The target is parvalbumin beta from Gnathostomata.

Target sequence: MAFASVLKDAEVTAALDGCKAAGSFDHKKFFKACGLSGKSTDEVKKAFAIIDQDKSGFIEEEELKLFLQNFKAGARALSDAETKAFLKAGDSDGDGKIGIDEFAAMIKG

Starting minibinder: PSQYEILLYELLQNYIRLKERLRVRRKQLRHASPEDRREIRKQIRTILKVIRRIERRIREVLKEIKKQRRKHHQHNNQ

Backbone model:
Amino acid sequence: MAFASVLKDAEVTAALDGCKAAGSFDHKKFFKACGLSGKSTDEVKKAFAIIDQDKSGFIEEEELKLFLQNFKAGARALSDAETKAFLKAGDSDGDGKIGIDEFAAMIKG
Amino acid sequence: PSQYEILLYELLQNYIRLKERLRVRRKQLRHASPEDRREIRKQIRTILKVIRRIERRIREVLKEIKKQRRKHHQHNNQ
């Protein structure tokens, strides 16, 4: 599992199971369920580095739609509504992207 | 290792992960209903787009590593 250095497989599996139904994804619930909410800033940076696949420093909306697939290759895409809610929660600058500081803020809430 | 070497390693790992996602989506497509196939193809196009950006980024990072090695070699040798 790509997140083995920061997350436990059992918690990731439980988090994915908890949002399997379309429209059931909530980013705060997911972060808590997978254990990311309790992690240090350095651990959150490691998680962001895995999600920021092209190393641009940002997660774009179309990548955010595939967010769950970072945790399991077979996971579903988020609905458009789930994606827009997730982006709105993290995109404090309104530029359509989520950077590391915005990602960390979403996790800590 | 240098910051560019660390970046290269991370890009290569992400490339491998995306290739696996692509494989899974292509397998899913073979068994998909007509209404699901459009969405799955859209996801495949997104995955391929990110892969192409990673390949471009890898080429840029390799150029920077090569450039740094030439500068260190010149400095160390006189």
């Amino acid at each position: 599992m790509a997140f083995a250095s920061v997350l436990k497989d059992a918690e990731v599996t439980a988090a994915l199971d908890g949002c399997k139904a379309a429209g059931s994804f909530d980013h705060k619930k997911f972060f808590k369920a997978c254990g990311l909410s309790g992690k240090s800033t350095d651990e959150v940076k490691k998680a962001f580095a895995i999600i920021d696949q092209d190393k641009s420093g940002f997660i774009e909306e179309e990548e955010l739609k595939l967010f769950l697939q970072n945790f399991k290759a077979g996971a579903r895409a988020l609905s458009d509504a789930e994606t827009k809610a997730f982006l709105k929660a993290g995109d404090s600058d309104g530029d359509g992207k989520i950077g590391i500081d915005e990602f960390a803020a979403m996790i800590k809430g | 290792p240098s910051q560019y070497e660390i970046l290269l390693y991370e890009l290569l790992q992400n490339y491998i992960r995306l290739k696996e996602r692509l494989r899974v989506r292509r397998k899913q497509l073979r068994h998909a209903s007509p209404e699901d196939r459009r969405e799955i193809r859209k996801q495949i196009r997104t995955i391929l787009k990110v892969i192409r950006r990673i390949e471009r980024r890898i080429r840029e990072v390799l150029k920077e590593i090569k450039k740094q090695r030439r500068k260190h070699h010149q400095h160390n040798n006189q």

All structures and binding effects are computed predictions rather than measurements, and may be mistaken.

## Mutant 1

The binder receives L to W at position 18, R to I at 21 and V to L at 50. L18 touches target Q53, R21 hydrogen-bonds to Q69 and N70, and V50 touches E63. The modelled interface improves, and this becomes the parent sequence. W18 hydrogen-bonds to Q53 and reaches L66 and Q69, I21 touches A73, and L50 adds Q53 and L66. Fuller packing around target L66 may help, though no substitution is isolated.

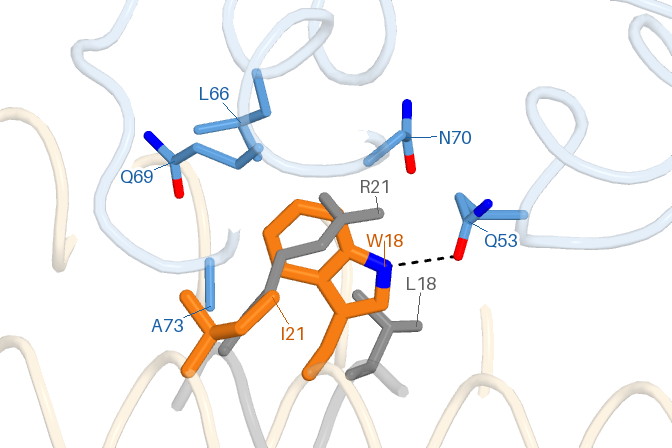
Positions 21 (R to I) and 18 (L to W) near target Q53, L66, Q69, N70 and A73, with old side chains gray, new ones orange and target residues blue. These views use one predicted model apiece and draw its polar contacts as dashes; the text follows the consensus of the predictions, so the two can differ.

## Mutant 2

Binder substitutions are Q to T at position 43 and R to Y at 69. Q43 hydrogen-bonds to target Q69 and touches A77; R69 has no lasting contact. The mutant ranks higher, and both are kept. T43 retains only A77 and Y69 stays clear of the target, so the contacts do not explain the gain.

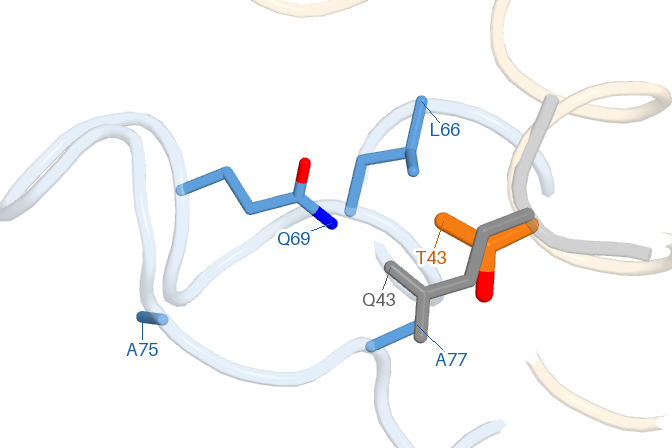
Q to T at position 43, with target L66, Q69, A75 and A77.

## Mutant 3

K to E at binder position 42 replaces a lysine that pairs with target D80 but lies near the positive K65. The ranking is essentially unchanged, and the parent sequence stays. E42 holds no contact, so losing an attraction and a repulsion may cancel out.

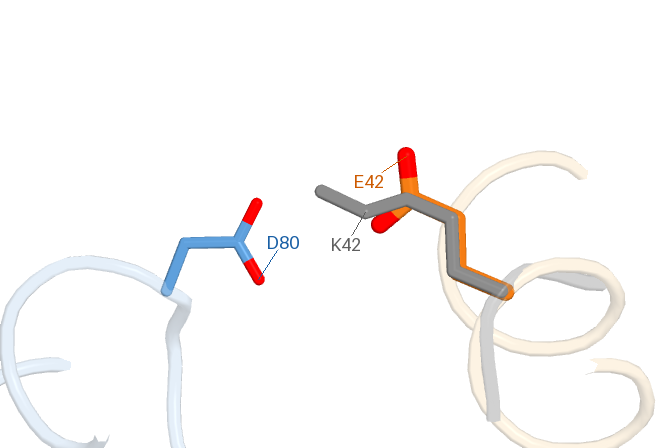
K to E at position 42, with target D80.

## Mutant 4

The binder takes L to F at position 11, T to I at 46 and R to E at 53. L11 touches target D54 and K55, T46 touches E62, K65 and L66, and R53 forms salt bridges with D54, E60, E62 and E63. The modelled interface deteriorates sharply, and the mutant is dropped. F11 and I46 keep the same partners, while E53 loses the bridges and puts negative charge beside D54, the likeliest cause.

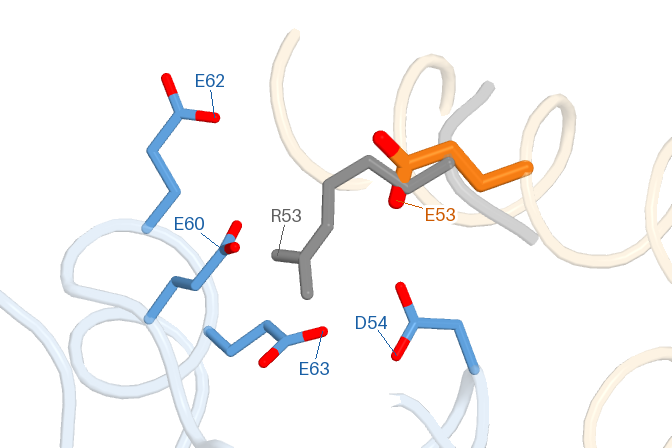
R to E at position 53, with target D54, E60, E62 and E63.

## Mutant 5

Here the binder has L to P at position 11, N to M at 14 and R to A at 53. L11 lies against target D54 and K55, N14 hydrogen-bonds to the Q53 backbone, and R53 bridges the acidic cluster. It ranks far lower and is discarded. The pose shifts: P11 loses contact, M14 meets A2, Q53 and N70, and A53 only touches D54. Lost charge pairing and a proline in the first helix could both contribute.

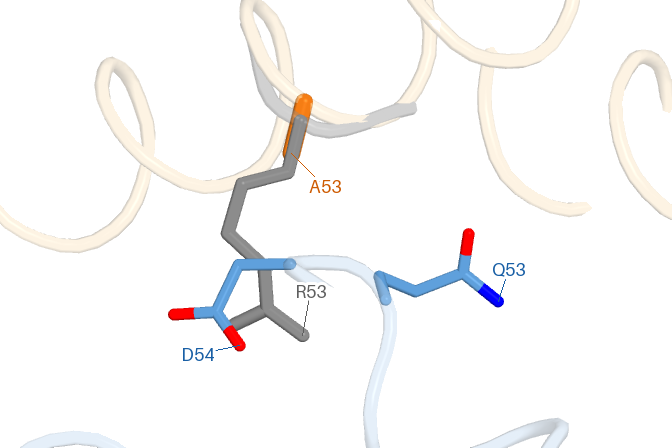
R to A at position 53, with target Q53 and D54 and the old binder laid onto the new pose.

## Mutant 6

R to K at binder position 53 alters the residue paired with target D54, E60, E62 and E63. The modelled interface deteriorates, so arginine stays. K53 still bridges the glutamates but not D54. Arginine's broad guanidinium group probably spans this cluster better than lysine's amine.

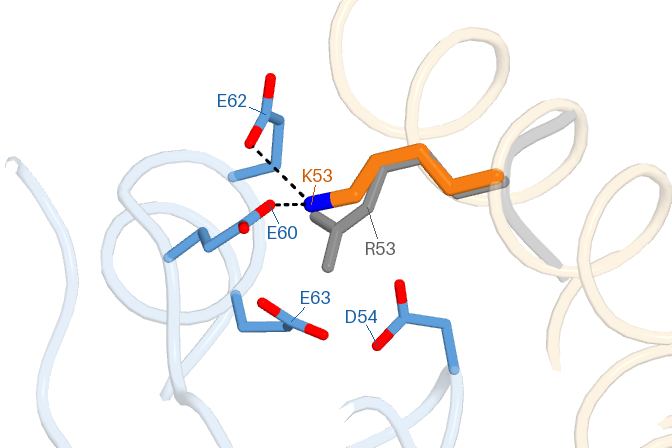
R to K at position 53, with target D54, E60, E62 and E63.

## Mutant 7

This binder combines N to F at position 14, R to Y at 17 and L to M at 50. N14 and R17 hydrogen-bond to target Q53, and L50 touches Q53, E63 and L66. A lower ranking leaves the parent sequence in place. F14 touches I50, Q53 and K55, Y17 bonds to the Q69 backbone, and M50 adds E62. The new contacts may not repay the lost bonds to Q53.

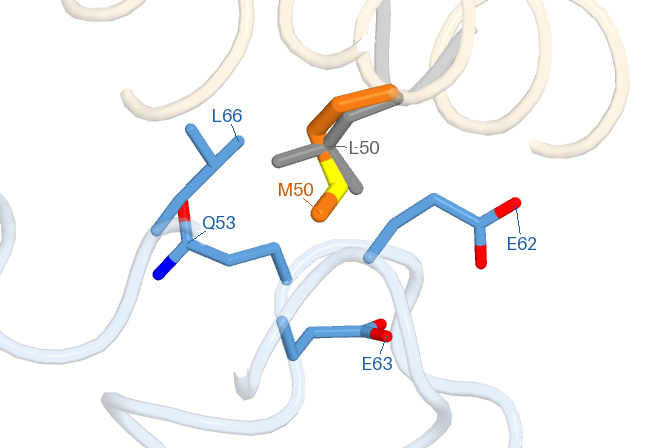
L to M at position 50, with target Q53, E62, E63 and L66.

## Mutant 8

The binder substitutions are L to I at position 7, which touches target K55, and R to Y at 26, which has no regular partner. The mutant ranks level with the parent sequence and is not adopted. I7 still touches K55 and Y26 remains free, consistent with little change.

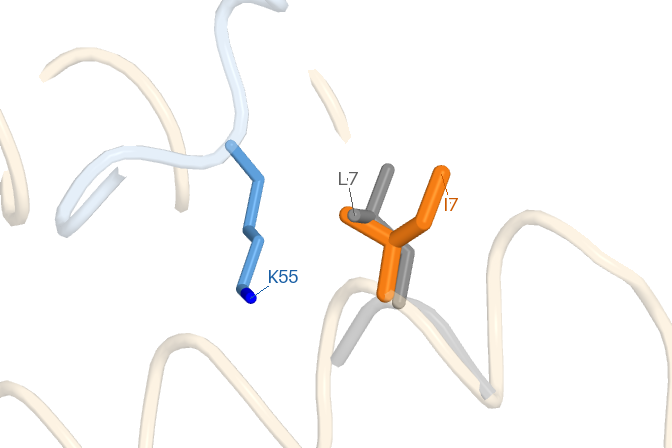
L to I at position 7, with target K55.

## Mutant 9

The binder carries R to H at position 17, K to Y at 42 and I to N at 54. R17 bonds to target Q53, K42 pairs with D80, and I54 rests against Q53 and D54. The modelled interface deteriorates greatly, and none is kept. H17 bonds to the Q69 backbone, Y42 loses contact, and N54 bonds to the Q53 backbone. Giving up nonpolar packing at binder position 54 is one plausible cost.

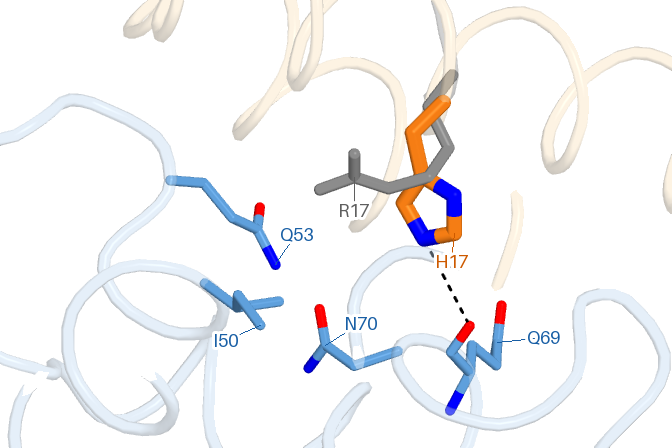
R to H at position 17, with target I50, Q53, Q69 and N70.

## Mutant 10

R to F at binder position 25 replaces a side chain that touches target G74 and hydrogen-bonds to Q69 and the A73 and A75 backbone. The mutant ranks higher and becomes the parent sequence. F25 lies against Q69 and G74, and binder Q28 gains a bond to the G74 backbone. A flat ring may suit this loop better than a flexible, charged chain.

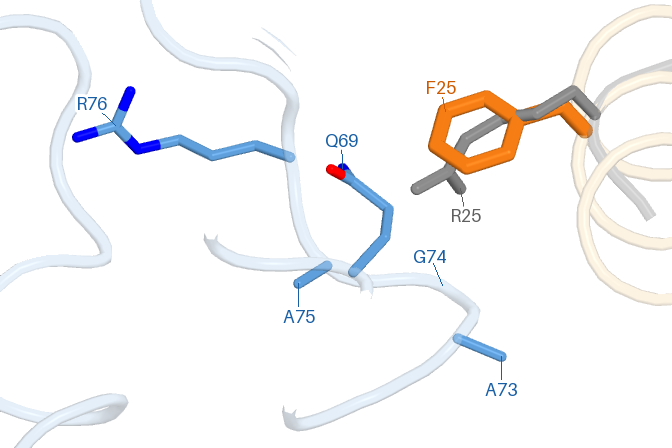
R to F at position 25, with target Q69, A73, G74, A75 and R76.

## Mutant 11

Next come I to Q at binder position 21, F to W at 25 and I to L at 47. I21 touches target Q69 and A73, F25 touches Q69 and G74, and I47 touches L66. The modelled interface holds roughly steady, and the parent sequence is retained. L47 keeps L66, but Q21 and W25 only graze the target. The contacts do not show why this costs so little.

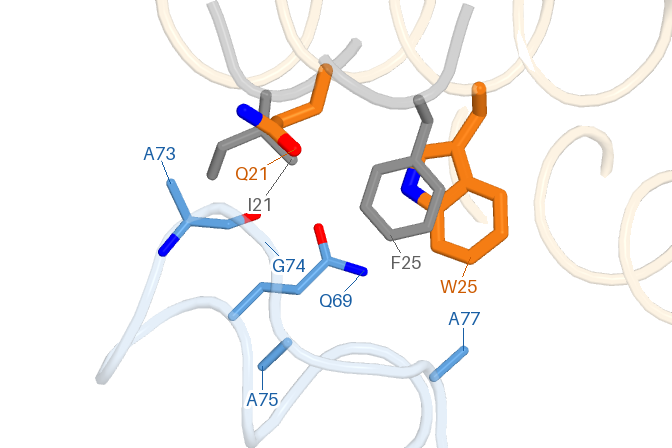
F to W at position 25 and I to Q at 21, with target Q69, A73, G74, A75 and A77.

## Mutant 12

I to F at binder position 47 enlarges a residue touching target L66. The result ranks lower and is set aside. F47 still meets L66, but binder F25 and Q28 lose G74. The ring may be too bulky, disturbing the neighbouring fit.

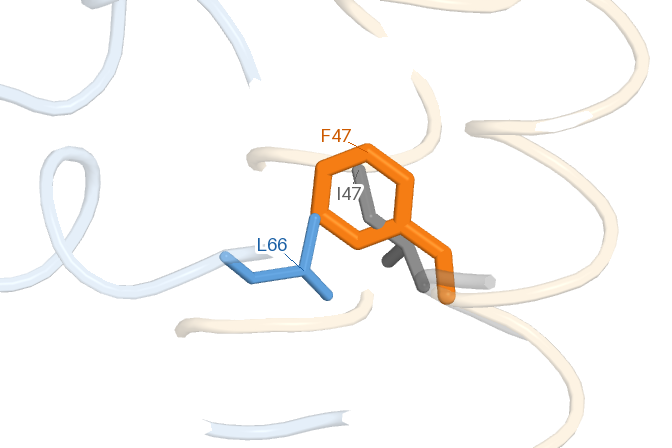
I to F at position 47, with target L66.

## Mutant 13

R to N at binder position 17 replaces a hydrogen-bond donor to target Q53. The ranking hardly moves, and the parent sequence continues. N17 makes no persistent contact, suggesting that this bond is dispensable.

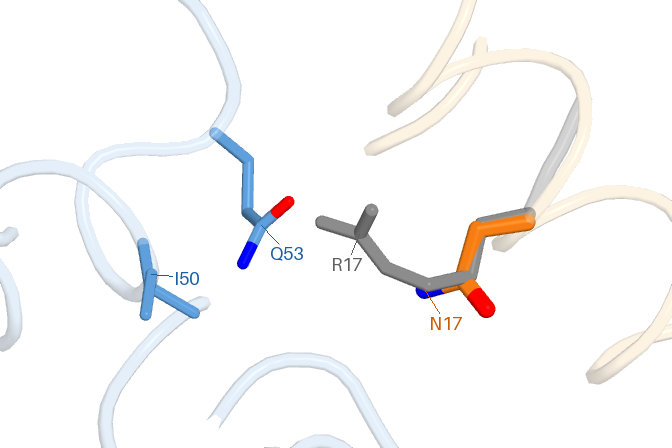
R to N at position 17, with target I50 and Q53.

## Mutant 14

The second binder helix receives I to S at position 47, I to M at 54 and R to N at 57. I47 touches target L66, I54 touches Q53 and D54, and R57 lies against D54, bonding to its backbone and that of K55. This mutant ranks much lower and is dropped. S47 scarcely reaches L66, M54 keeps the same partners, and N57 retains only the D54 bond. Thinner packing and the lost K55 bond may share responsibility.

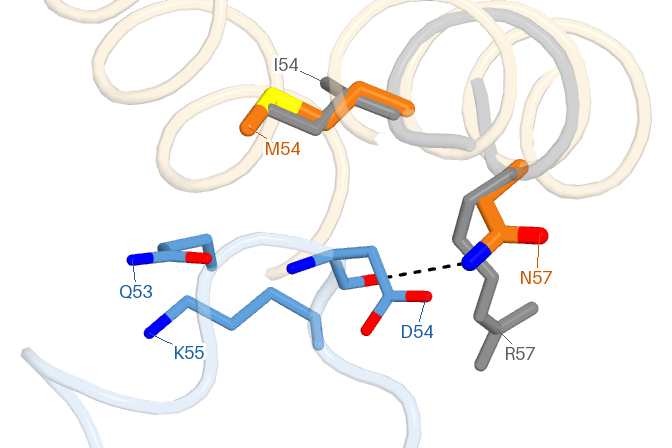
I to M at position 54 and R to N at 57, with target Q53, D54 and K55.

## Mutant 15

The binder has R to N at position 17, F to R at 25 and R to E at 45. R17 bonds to target Q53, F25 touches Q69 and G74, and R45 has no stable partner. The modelled interface deteriorates, so the parent sequence stands. N17 and E45 hold no contacts; R25 regains its hydrogen bonds, while binder Q28 loses G74. Given mutants 10 and 13, losing phenylalanine is the probable cause.

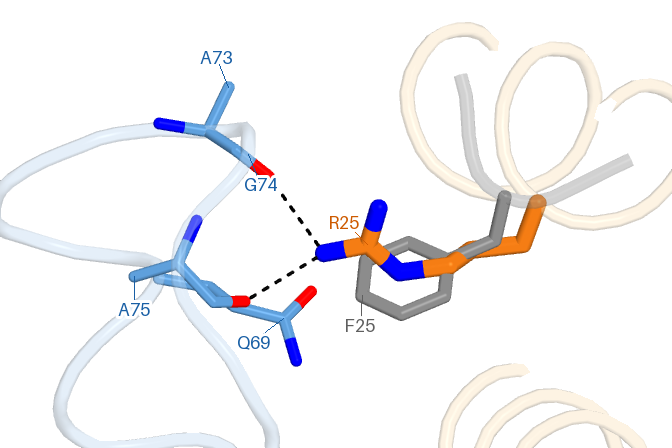
F to R at position 25, with target Q69, A73, G74 and A75.

## Mutant 16

The substitutions are R to L at binder position 17, which bonds to target Q53, and I to L at 54, which touches Q53 and D54. The pair ranks lower and is not kept. L17 loses contact, L54 touches only D54, and binder L50 and R53 lose some packing. Since position 17 tolerates asparagine, the altered shape at 54 may matter more.

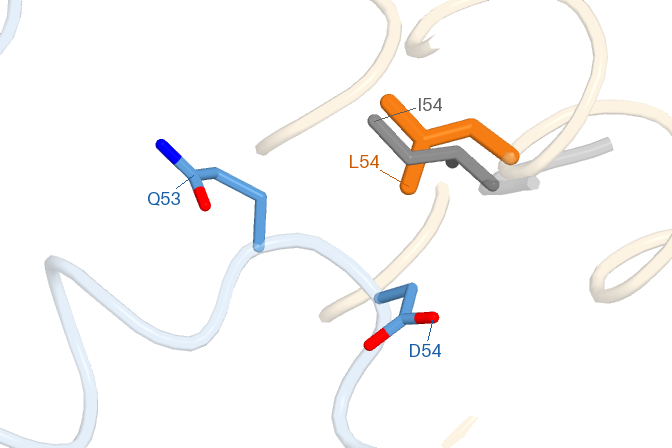
I to L at position 54, with target Q53 and D54.

## Mutant 17

L to K at binder position 11 changes the residue resting against target D54 and K55. The modelled interface deteriorates markedly, and leucine stays. K11 bonds to the D54 backbone but loses the packing, and binder R17 and W18 lose their bonds to Q53. A charged side chain probably fits poorly where leucine covers the loop beside positive K55.

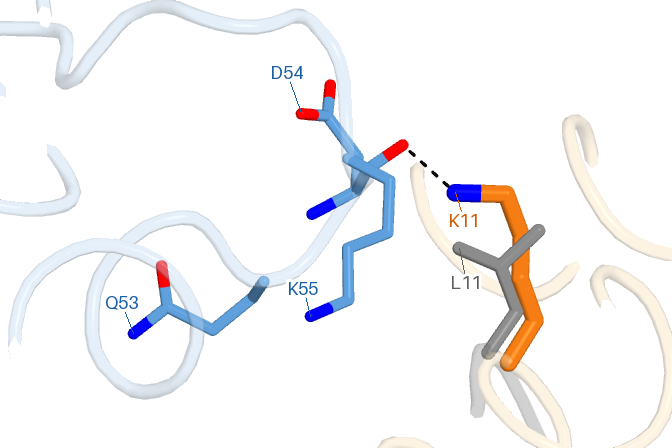
L to K at position 11, with target Q53, D54 and K55.

## What the predictions favor

The best design is mutant 10, which ranks far above the start and has a confidently predicted interface. It carries W18, I21, F25, T43, L50 and Y69.

Final sequence: PSQYEILLYELLQNYIRWKEILRVFRKQLRHASPEDRREIRKTIRTILKLIRRIERRIREVLKEIKKQYRKHHQHNNQ

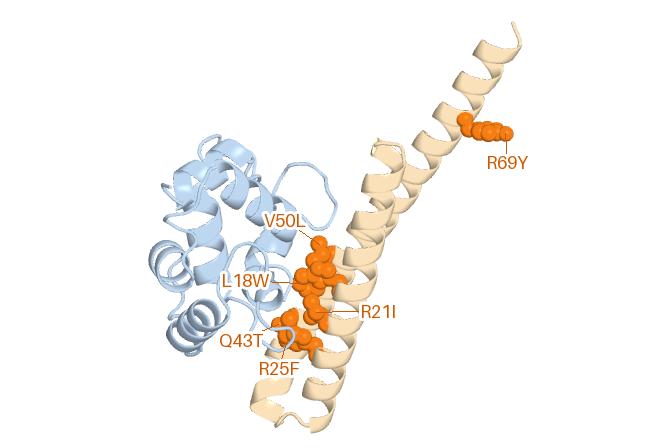
The final complex, with the target pale blue, the binder pale orange and side chains that differ from the start as orange spheres.

The predictions favor arginine at binder position 53, facing target D54, E60, E62 and E63, and leucine at 11 against D54 and K55. Phenylalanine is preferred over arginine at 25, beside target Q69 and G74. Around target Q53 and L66 they favor nonpolar packing from binder W18, I47, L50 and I54, with backbone hydrogen bonds from N14 and R57, although most of this evidence comes from combined substitutions.

Binder positions 17 and 42 each tolerate losing their polar contact. The changes to avoid are lysine at 11, phenylalanine at 47 and replacement of R53, even by another positive residue.